Interviewer: This site on stringent starvation protein A, from a Xanthomonadales bacterium, sets an acidic helix beside proline-rich loops. How does a minibinder satisfy charged groups, greasy rings and exposed backbone together?

The target: MTLYTGLDDAPSHRARIVLAAKSLEIRIVRCDPSRPPEDLIDLNPFQSLPTLVDRDVVVYGPTVICEYLDERYPAPALLPGDPGGRAQARMTMGRMEQDWYGPAAELDGGERRDQSRARRELLEAMLAAEPLFRVKPWFLSDHFSLLDAAAAPILWRLRRWQVELPAAGAQAIERYAQRAFAHPAFRSSLSPAEQGMRE

The starting binder, our first parent sequence: MRITVTRRRGDYSFTIERRGRVILIPLRRARSRFPFELVWIRPGRPPEVFPLTRREFRRAVRRQLRFARRHGARFIDR

Co-folded model of the target and the binder:
């Protein structure tokens, strides 16, 4: 099994968190997105990162990769066992793709004029989500899950994107972020480029 | 590696000799959530078709053009 990962992008980091949470030691190919490896052309017509290769199965899209890993390696489970809990998690990840990862992609690779709007949109989405970080020890869960793997990479990058959470009205997000950043799966998932992002 | 990029009224075709072709196409579908397509053609395999949003189309075109330019692709407008 091989993960083609970017050096410091949030989608690639999300996949590496899941690998760490599953204690999976697989082959990692670190890719500069400006110089994609030629092998990726034959595997993924989008040339997107991350890309997961599991024998004859090629998976791309960070949400799909993370769900694939959770199904392929069921212990420890990173989604709830009940249909309602799984549906809740999947709906939440779908909203995060639009409201968090959409703006994040603009901040990392978008046009300069689009970045100011992307910062505002991301800040608004986080403040709207703030109450959801008060209800459980992890994001909408009693246990570390695929939702935390999705949330932590975005929170880690806020300083890089110059997105300032207000002192009042974001306390639950700040407390959650400290807990997420202390989690062993998150800490062991950091690339060299990502280790310095908060300094 | 020989790469040819053909452009025609918003359509892009990225051909890597002996390895395959990626075609990125604007569709004439008003109000579609997926107004674009990627068609992936490889030797000995049936074509695969992926519906795209506008954002996905722009990203795919940028990535394909970056790869093609880096490898000295020939560009043909028509």
């Amino acid at each position: 099994m091989t993960l083609y990962t970017g050096l410091d992008d949030a989608p690639s980091h999300r996949a590496r968190i899941v690998l760490a949470a599953k204690s999976l030691e697989i082959r990692i190919v670190r890719c500069d997105p400006s110089r994609p490896p030629e092998d990726l052309i034959d595997l993924n017509p989008f040339q997107s990162l991350p890309t997961l290769v599991d024998r004859d199965v090629v998976v791309y899209g960070p949400t799909v990769i993370c769900e694939y890993l959770d199904e392929r390696y069921p212990a420890p489970a990173l989604l709830p066992g009940d249909p309602g809990g799984r549906a809740q998690a999947r709906m939440t990840m779908g909203r995060m793709e639009q409201d968090w990862y959409g703006p994040a992609a603009e901040l990392d690779g978008g046009e300069r004029r689009d970045q100011s709007r992307a910062r505002r949109e991301l800040l608004e989405a986080m403040l709207a989500a703030e109450p959801l970080f008060r209800v459980k020890p992890w994001f909408l869960s009693d246990h570390f899950s695929l939702l935390d793997a999705a949330a932590a990479p975005i929170l880690w990058r806020l300083r890089r994107w110059q997105v300032e959470l207000p002192a009042a009205g974001a306390q639950a997000i700040e407390r959650y972020a400290q807990r997420a950043f202390a989690h062993p799966a998150f800490r062991s998932s950091l690339s060299p480029a990502e280790q310095g992002m908060r300094e | 590696m020989r790469i040819t990029v053909t452009r025609r009224r918003g359509d892009y075709s990225f051909t890597i000799e002996r390895r395959g072709r990626v075609i990125l196409i604007p569709l004439r579908r008003a109000r579609s959530r997926f107004p674009f397509e990627l068609v992936w053609i490889r030797p000995g395999r049936p074509p695969e078709v992926f519906p795209l949003t506008r954002r996905e189309f722009r990203r795919a075109v940028r990535r394909q053009l970056r790869f093609a330019r880096r490898h000295g692709a020939r560009f043909i407008d028509r």

Designer: Every structure and outcome here comes from prediction, with nothing measured. Edits always name binder residues.

Interviewer: Q64, on the binder's helix, hydrogen-bonds to target Q47 and the P45 backbone. Does Q64V reduce affinity?

Designer: Yes, predicted affinity falls sharply, and no reliable binding arrangement emerges. Valine's side chain cannot hydrogen-bond, which probably explains it.

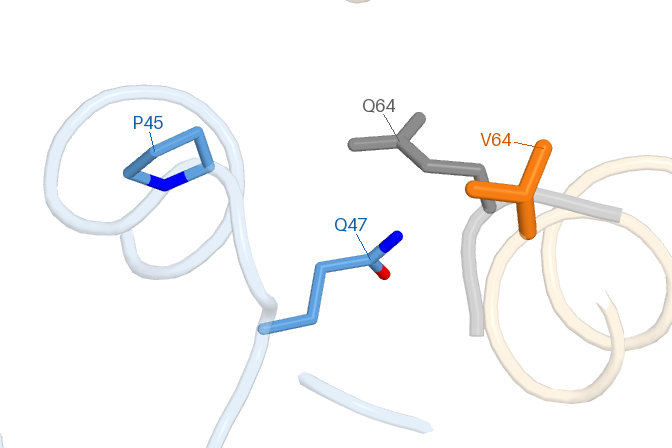
Q64V beside target P45 and Q47, with the old side chain gray, the new orange and the target blue. These views use one predicted model apiece and draw its polar contacts as dashes; the text goes by what most predictions agree on, which may be fewer bonds.

Interviewer: Take Q64K/R70L, where R70 lies against the target's similarly charged R35. Would it outcompete the parent sequence?

Designer: Plausibly, yes: it is predicted to bind better and becomes the parent sequence. K64 keeps both hydrogen bonds and rests against target F46 and Q47, while L70 touches S34. Binder R62 also pairs with target E106. Relieving repulsion may help, but neither edit is isolated.

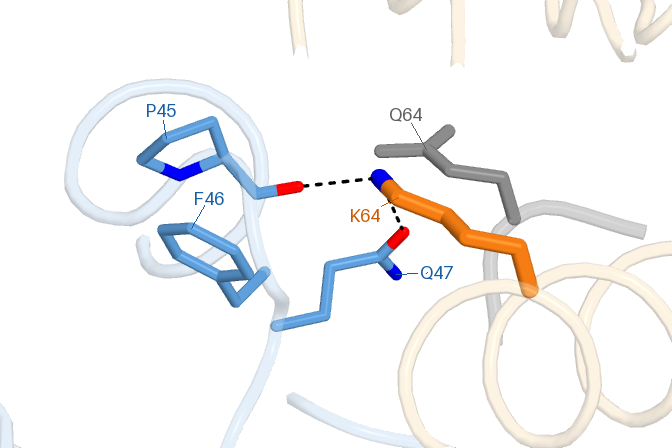
Q64K with target P45, F46 and Q47.

Interviewer: Helix residue R66 now just grazes target S34. Would R66E be an upgrade?

Designer: More of a wash in the predictions, so the parent sequence stays. Glutamate makes no lasting contact, suggesting this position contributes little.

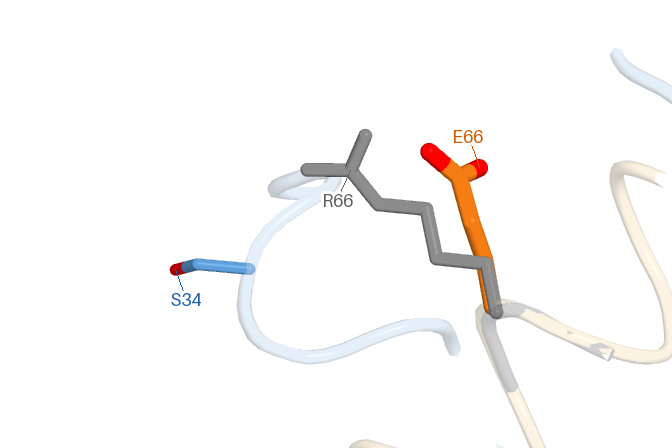
R66E near target S34.

Interviewer: On that helix, R62 meets target E106 and G109, and R63 lies against Q47 and S48. Is R62Y/R63E worth synthesizing for tighter binding?

Designer: No, it is predicted to bind worse. Y62 hydrogen-bonds to the target's G109 backbone but cannot replace the salt bridge, and E63 loses contact. Either could be responsible.

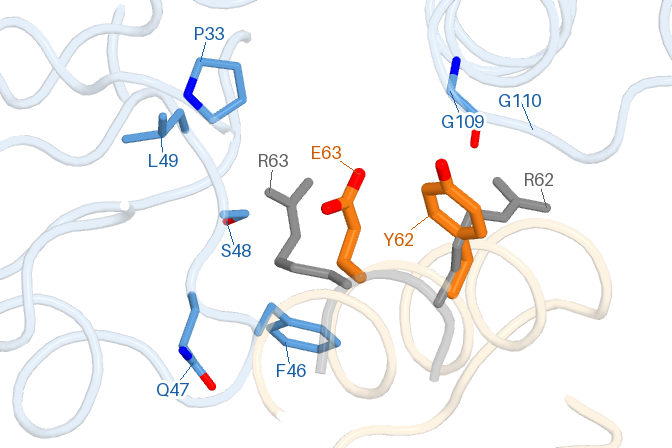
R62Y/R63E with target residues including Q47, S48 and G109.

Interviewer: F50, on a binder strand, covers target P45 and F46. Should F50N be avoided?

Designer: No, it greatly boosts predicted binding and joins the parent sequence. N50 touches only F46. Meanwhile binder R18 gains salt bridges to target E38 and D39, as R19 releases E38 and D42. The smaller side chain may let the binder settle differently against the acidic helix.

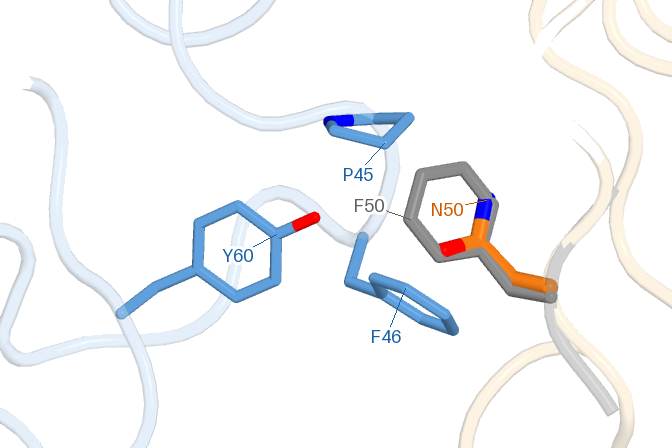
F50N with target P45, F46 and Y60.

Interviewer: With N50 touching target F46, does N50Y reduce affinity?

Designer: Yes, computed affinity drops steeply. Tyrosine reaches target P45 again and binder R19 regains D42, but R18 loses E38 and D39. A ring here seems to favor the earlier arrangement.

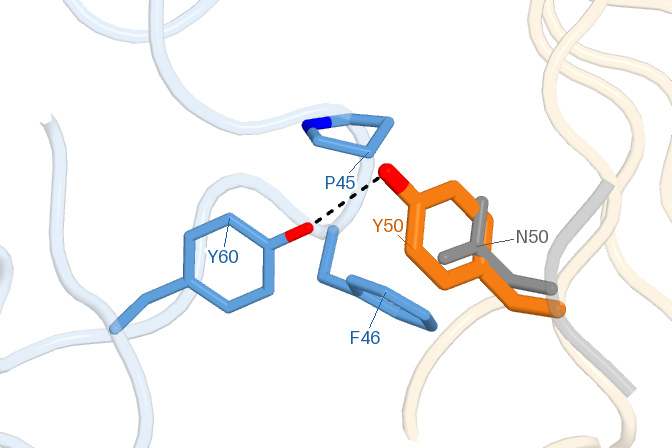
N50Y with target P45, F46 and Y60.

Interviewer: Helix residue L70 now rests on target P36. Would L70Y outcompete the parent sequence?

Designer: Plausibly it would; predicted binding improves, and the edit is carried forward. Y70 spans target R35 and P36, while binder H71 and R62 gain hydrogen bonds to the P36 and G109 backbones. A flat, uncharged ring probably suits both proline and arginine as neighbors.

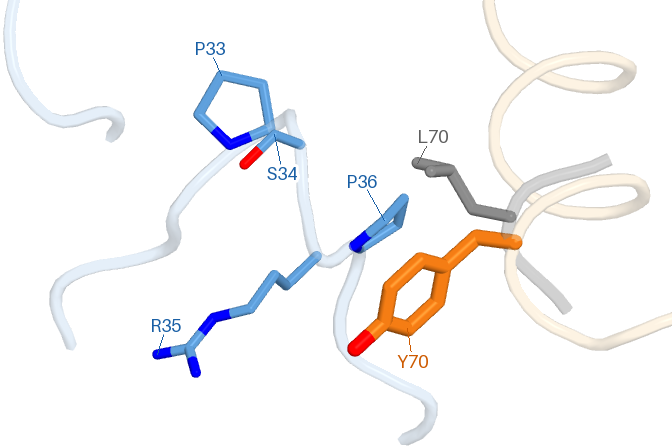
L70Y beside target P33, S34, R35 and P36.

Interviewer: Strand residue R18 bridges target E38, D39 and D42 and touches I41. Suppose someone swaps in R18V. An upgrade?

Designer: No, a large predicted downgrade, with no convincing complex. Valine lacks both the charge and the reach that this acidic cluster appears to need.

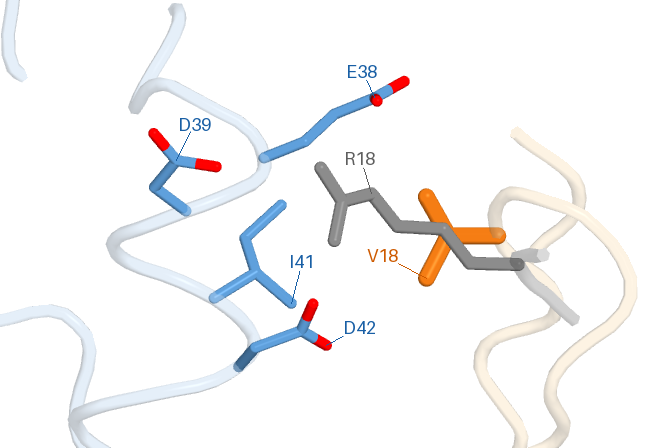
R18V with target E38, D39, I41 and D42.

Interviewer: Next door, loop residue R19 no longer holds the target. Is R19K worth synthesizing?

Designer: Probably not; modelled binding looks unchanged. Lysine keeps the charge and likewise stays unengaged.

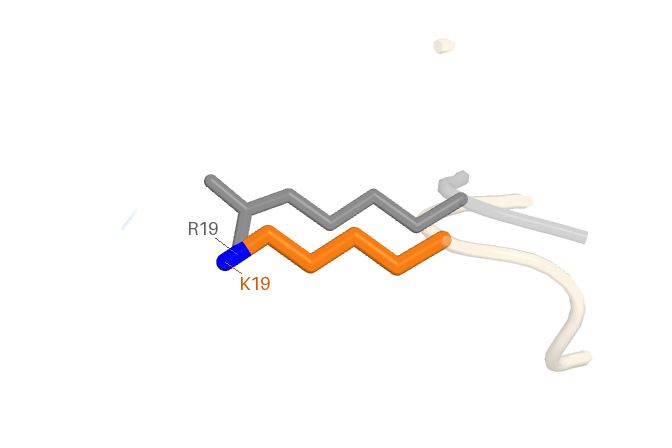
R19K, with no target residue near enough to draw.

Interviewer: V22, on a strand, has no stable target contact. Should V22L be avoided?

Designer: Not necessarily; it is predicted neutral, though not adopted. Leucine stays clear too. Binder R21 loses its salt bridge to target D42, apparently at little cost.

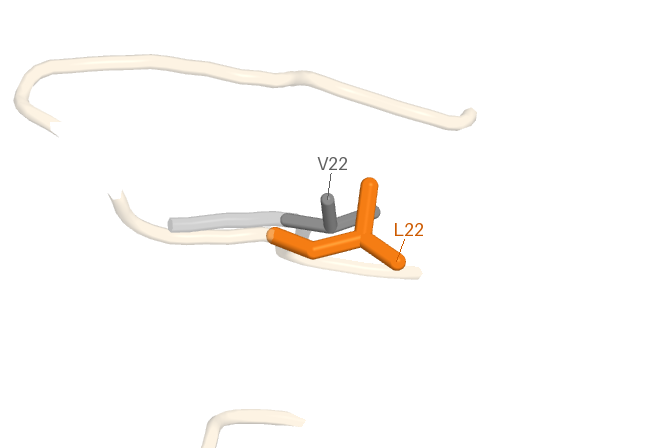
V22L, with no target residue in drawing range.

Interviewer: Helix residue H71 hydrogen-bonds to the target's P36 backbone and touches E38. Does H71L reduce affinity?

Designer: Yes, expected affinity plunges, and the binder cannot be placed confidently. Leucine offers bulk without a hydrogen-bonding group, likely a poor match for this polar spot.

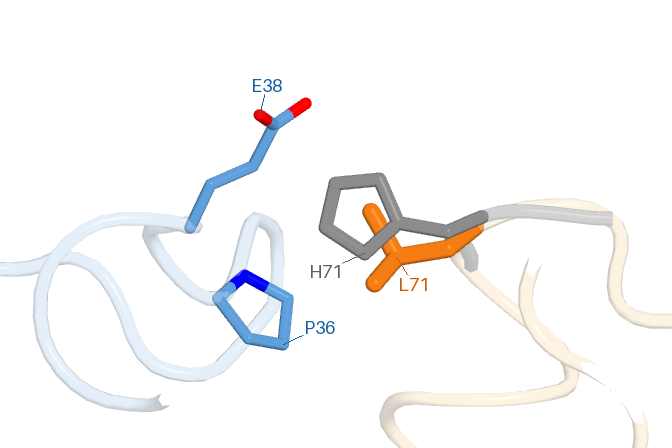
H71L, laid onto the parent sequence's pose, with target P36 and E38.

Interviewer: Strand residue S13 makes no regular target contact. Would S13D outcompete the parent sequence?

Designer: Plausibly not; the predictions are evenly matched. Aspartate also stays off the interface. Binder R21 again lets go of target D42, suggesting that pairing is dispensable.

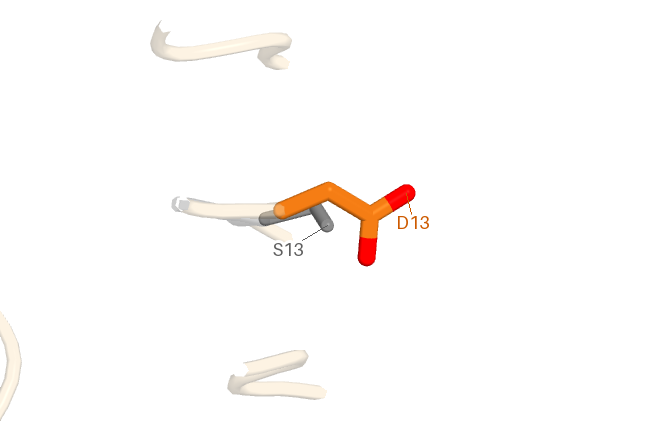
S13D, with no target residue close enough to show.

Interviewer: W40, in the binder's sheet, lies against target L43 and P45. Would W40F be an upgrade?

Designer: No, a predicted downgrade. Phenylalanine keeps P45 but loses L43. Binder I23, I25 and R42 pick up contacts around target D42 and P45, yet these apparently cannot replace the broader ring.

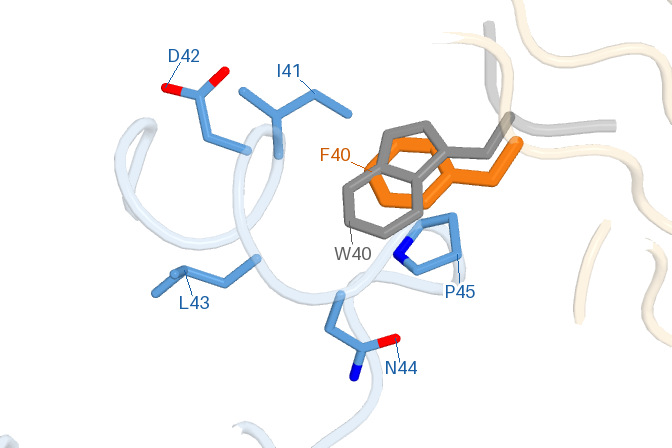
W40F beside the target stretch from I41 to P45.

Interviewer: Helix residue F67 sits against target P36 and Q47. Is F67L worth synthesizing?

Designer: No, it is predicted to bind far worse. Leucine keeps P36 and trades Q47 for I41, while binder H71 loses its backbone hydrogen bond. The ring may both fill this space and position its neighbor.

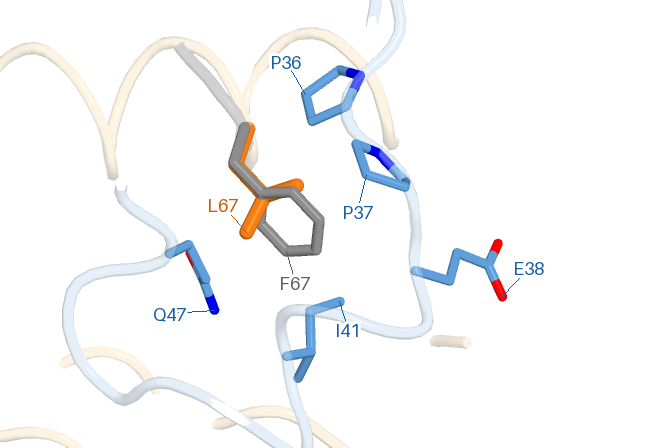
F67L among target P36, P37, E38, I41 and Q47.

Interviewer: Consider V22L/N50F, with V22 off the interface and N50 on target F46. Should it be avoided?

Designer: Yes, predicted binding drops heavily. Both new side chains touch target P45, and F50 also covers F46, but binder R18 loses E38 and D39. Since V22L alone is neutral and N50Y causes the same loss, the ring at 50 is the likely cause.

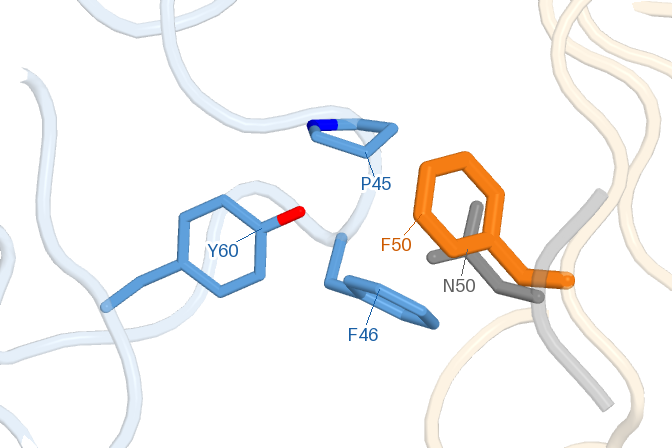
N50F with target P45, F46 and Y60.

Interviewer: Which design comes out best?

Designer: The one carrying F50N/Q64K/R70Y, predicted to bind far better than the start, with a confidently modelled interface.

Its sequence: MRITVTRRRGDYSFTIERRGRVILIPLRRARSRFPFELVWIRPGRPPEVNPLTRREFRRAVRRKLRFARYHGARFIDR

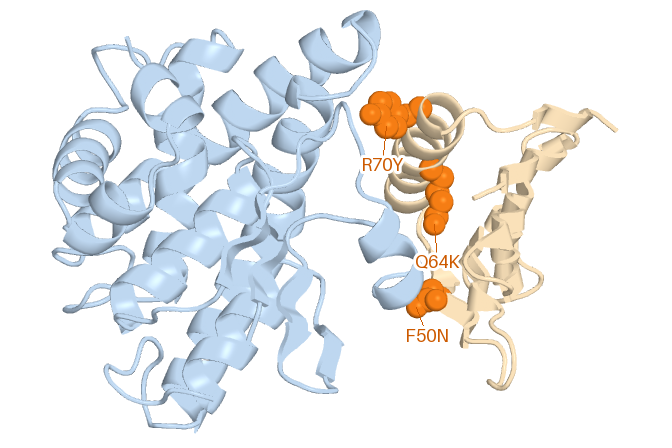
The final complex, target pale blue and binder pale orange, with side chains that differ from the start as orange spheres.

Interviewer: So what does this target want?

Designer: The predictions favor a long, positive side chain at binder position 18, facing target E38, D39 and D42. They favor hydrogen-bond donors at 64, for target Q47 and the P45 backbone, and at 71, for the P36 backbone. Aromatic rings suit the target's prolines: W40 over L43 and P45, F67 and Y70 around P36. Binder position 50 does best with small, polar asparagine, and the arginines at 62 and 63 are worth keeping, though their roles are not separated.

Avoid aliphatic replacements at binder positions 18, 64, 67 and 71, a smaller ring at 40, and a ring at 50, where extra local contact seems to cost salt bridges elsewhere. The edits tried at 13, 19, 22 and 66 make little predicted difference on their own.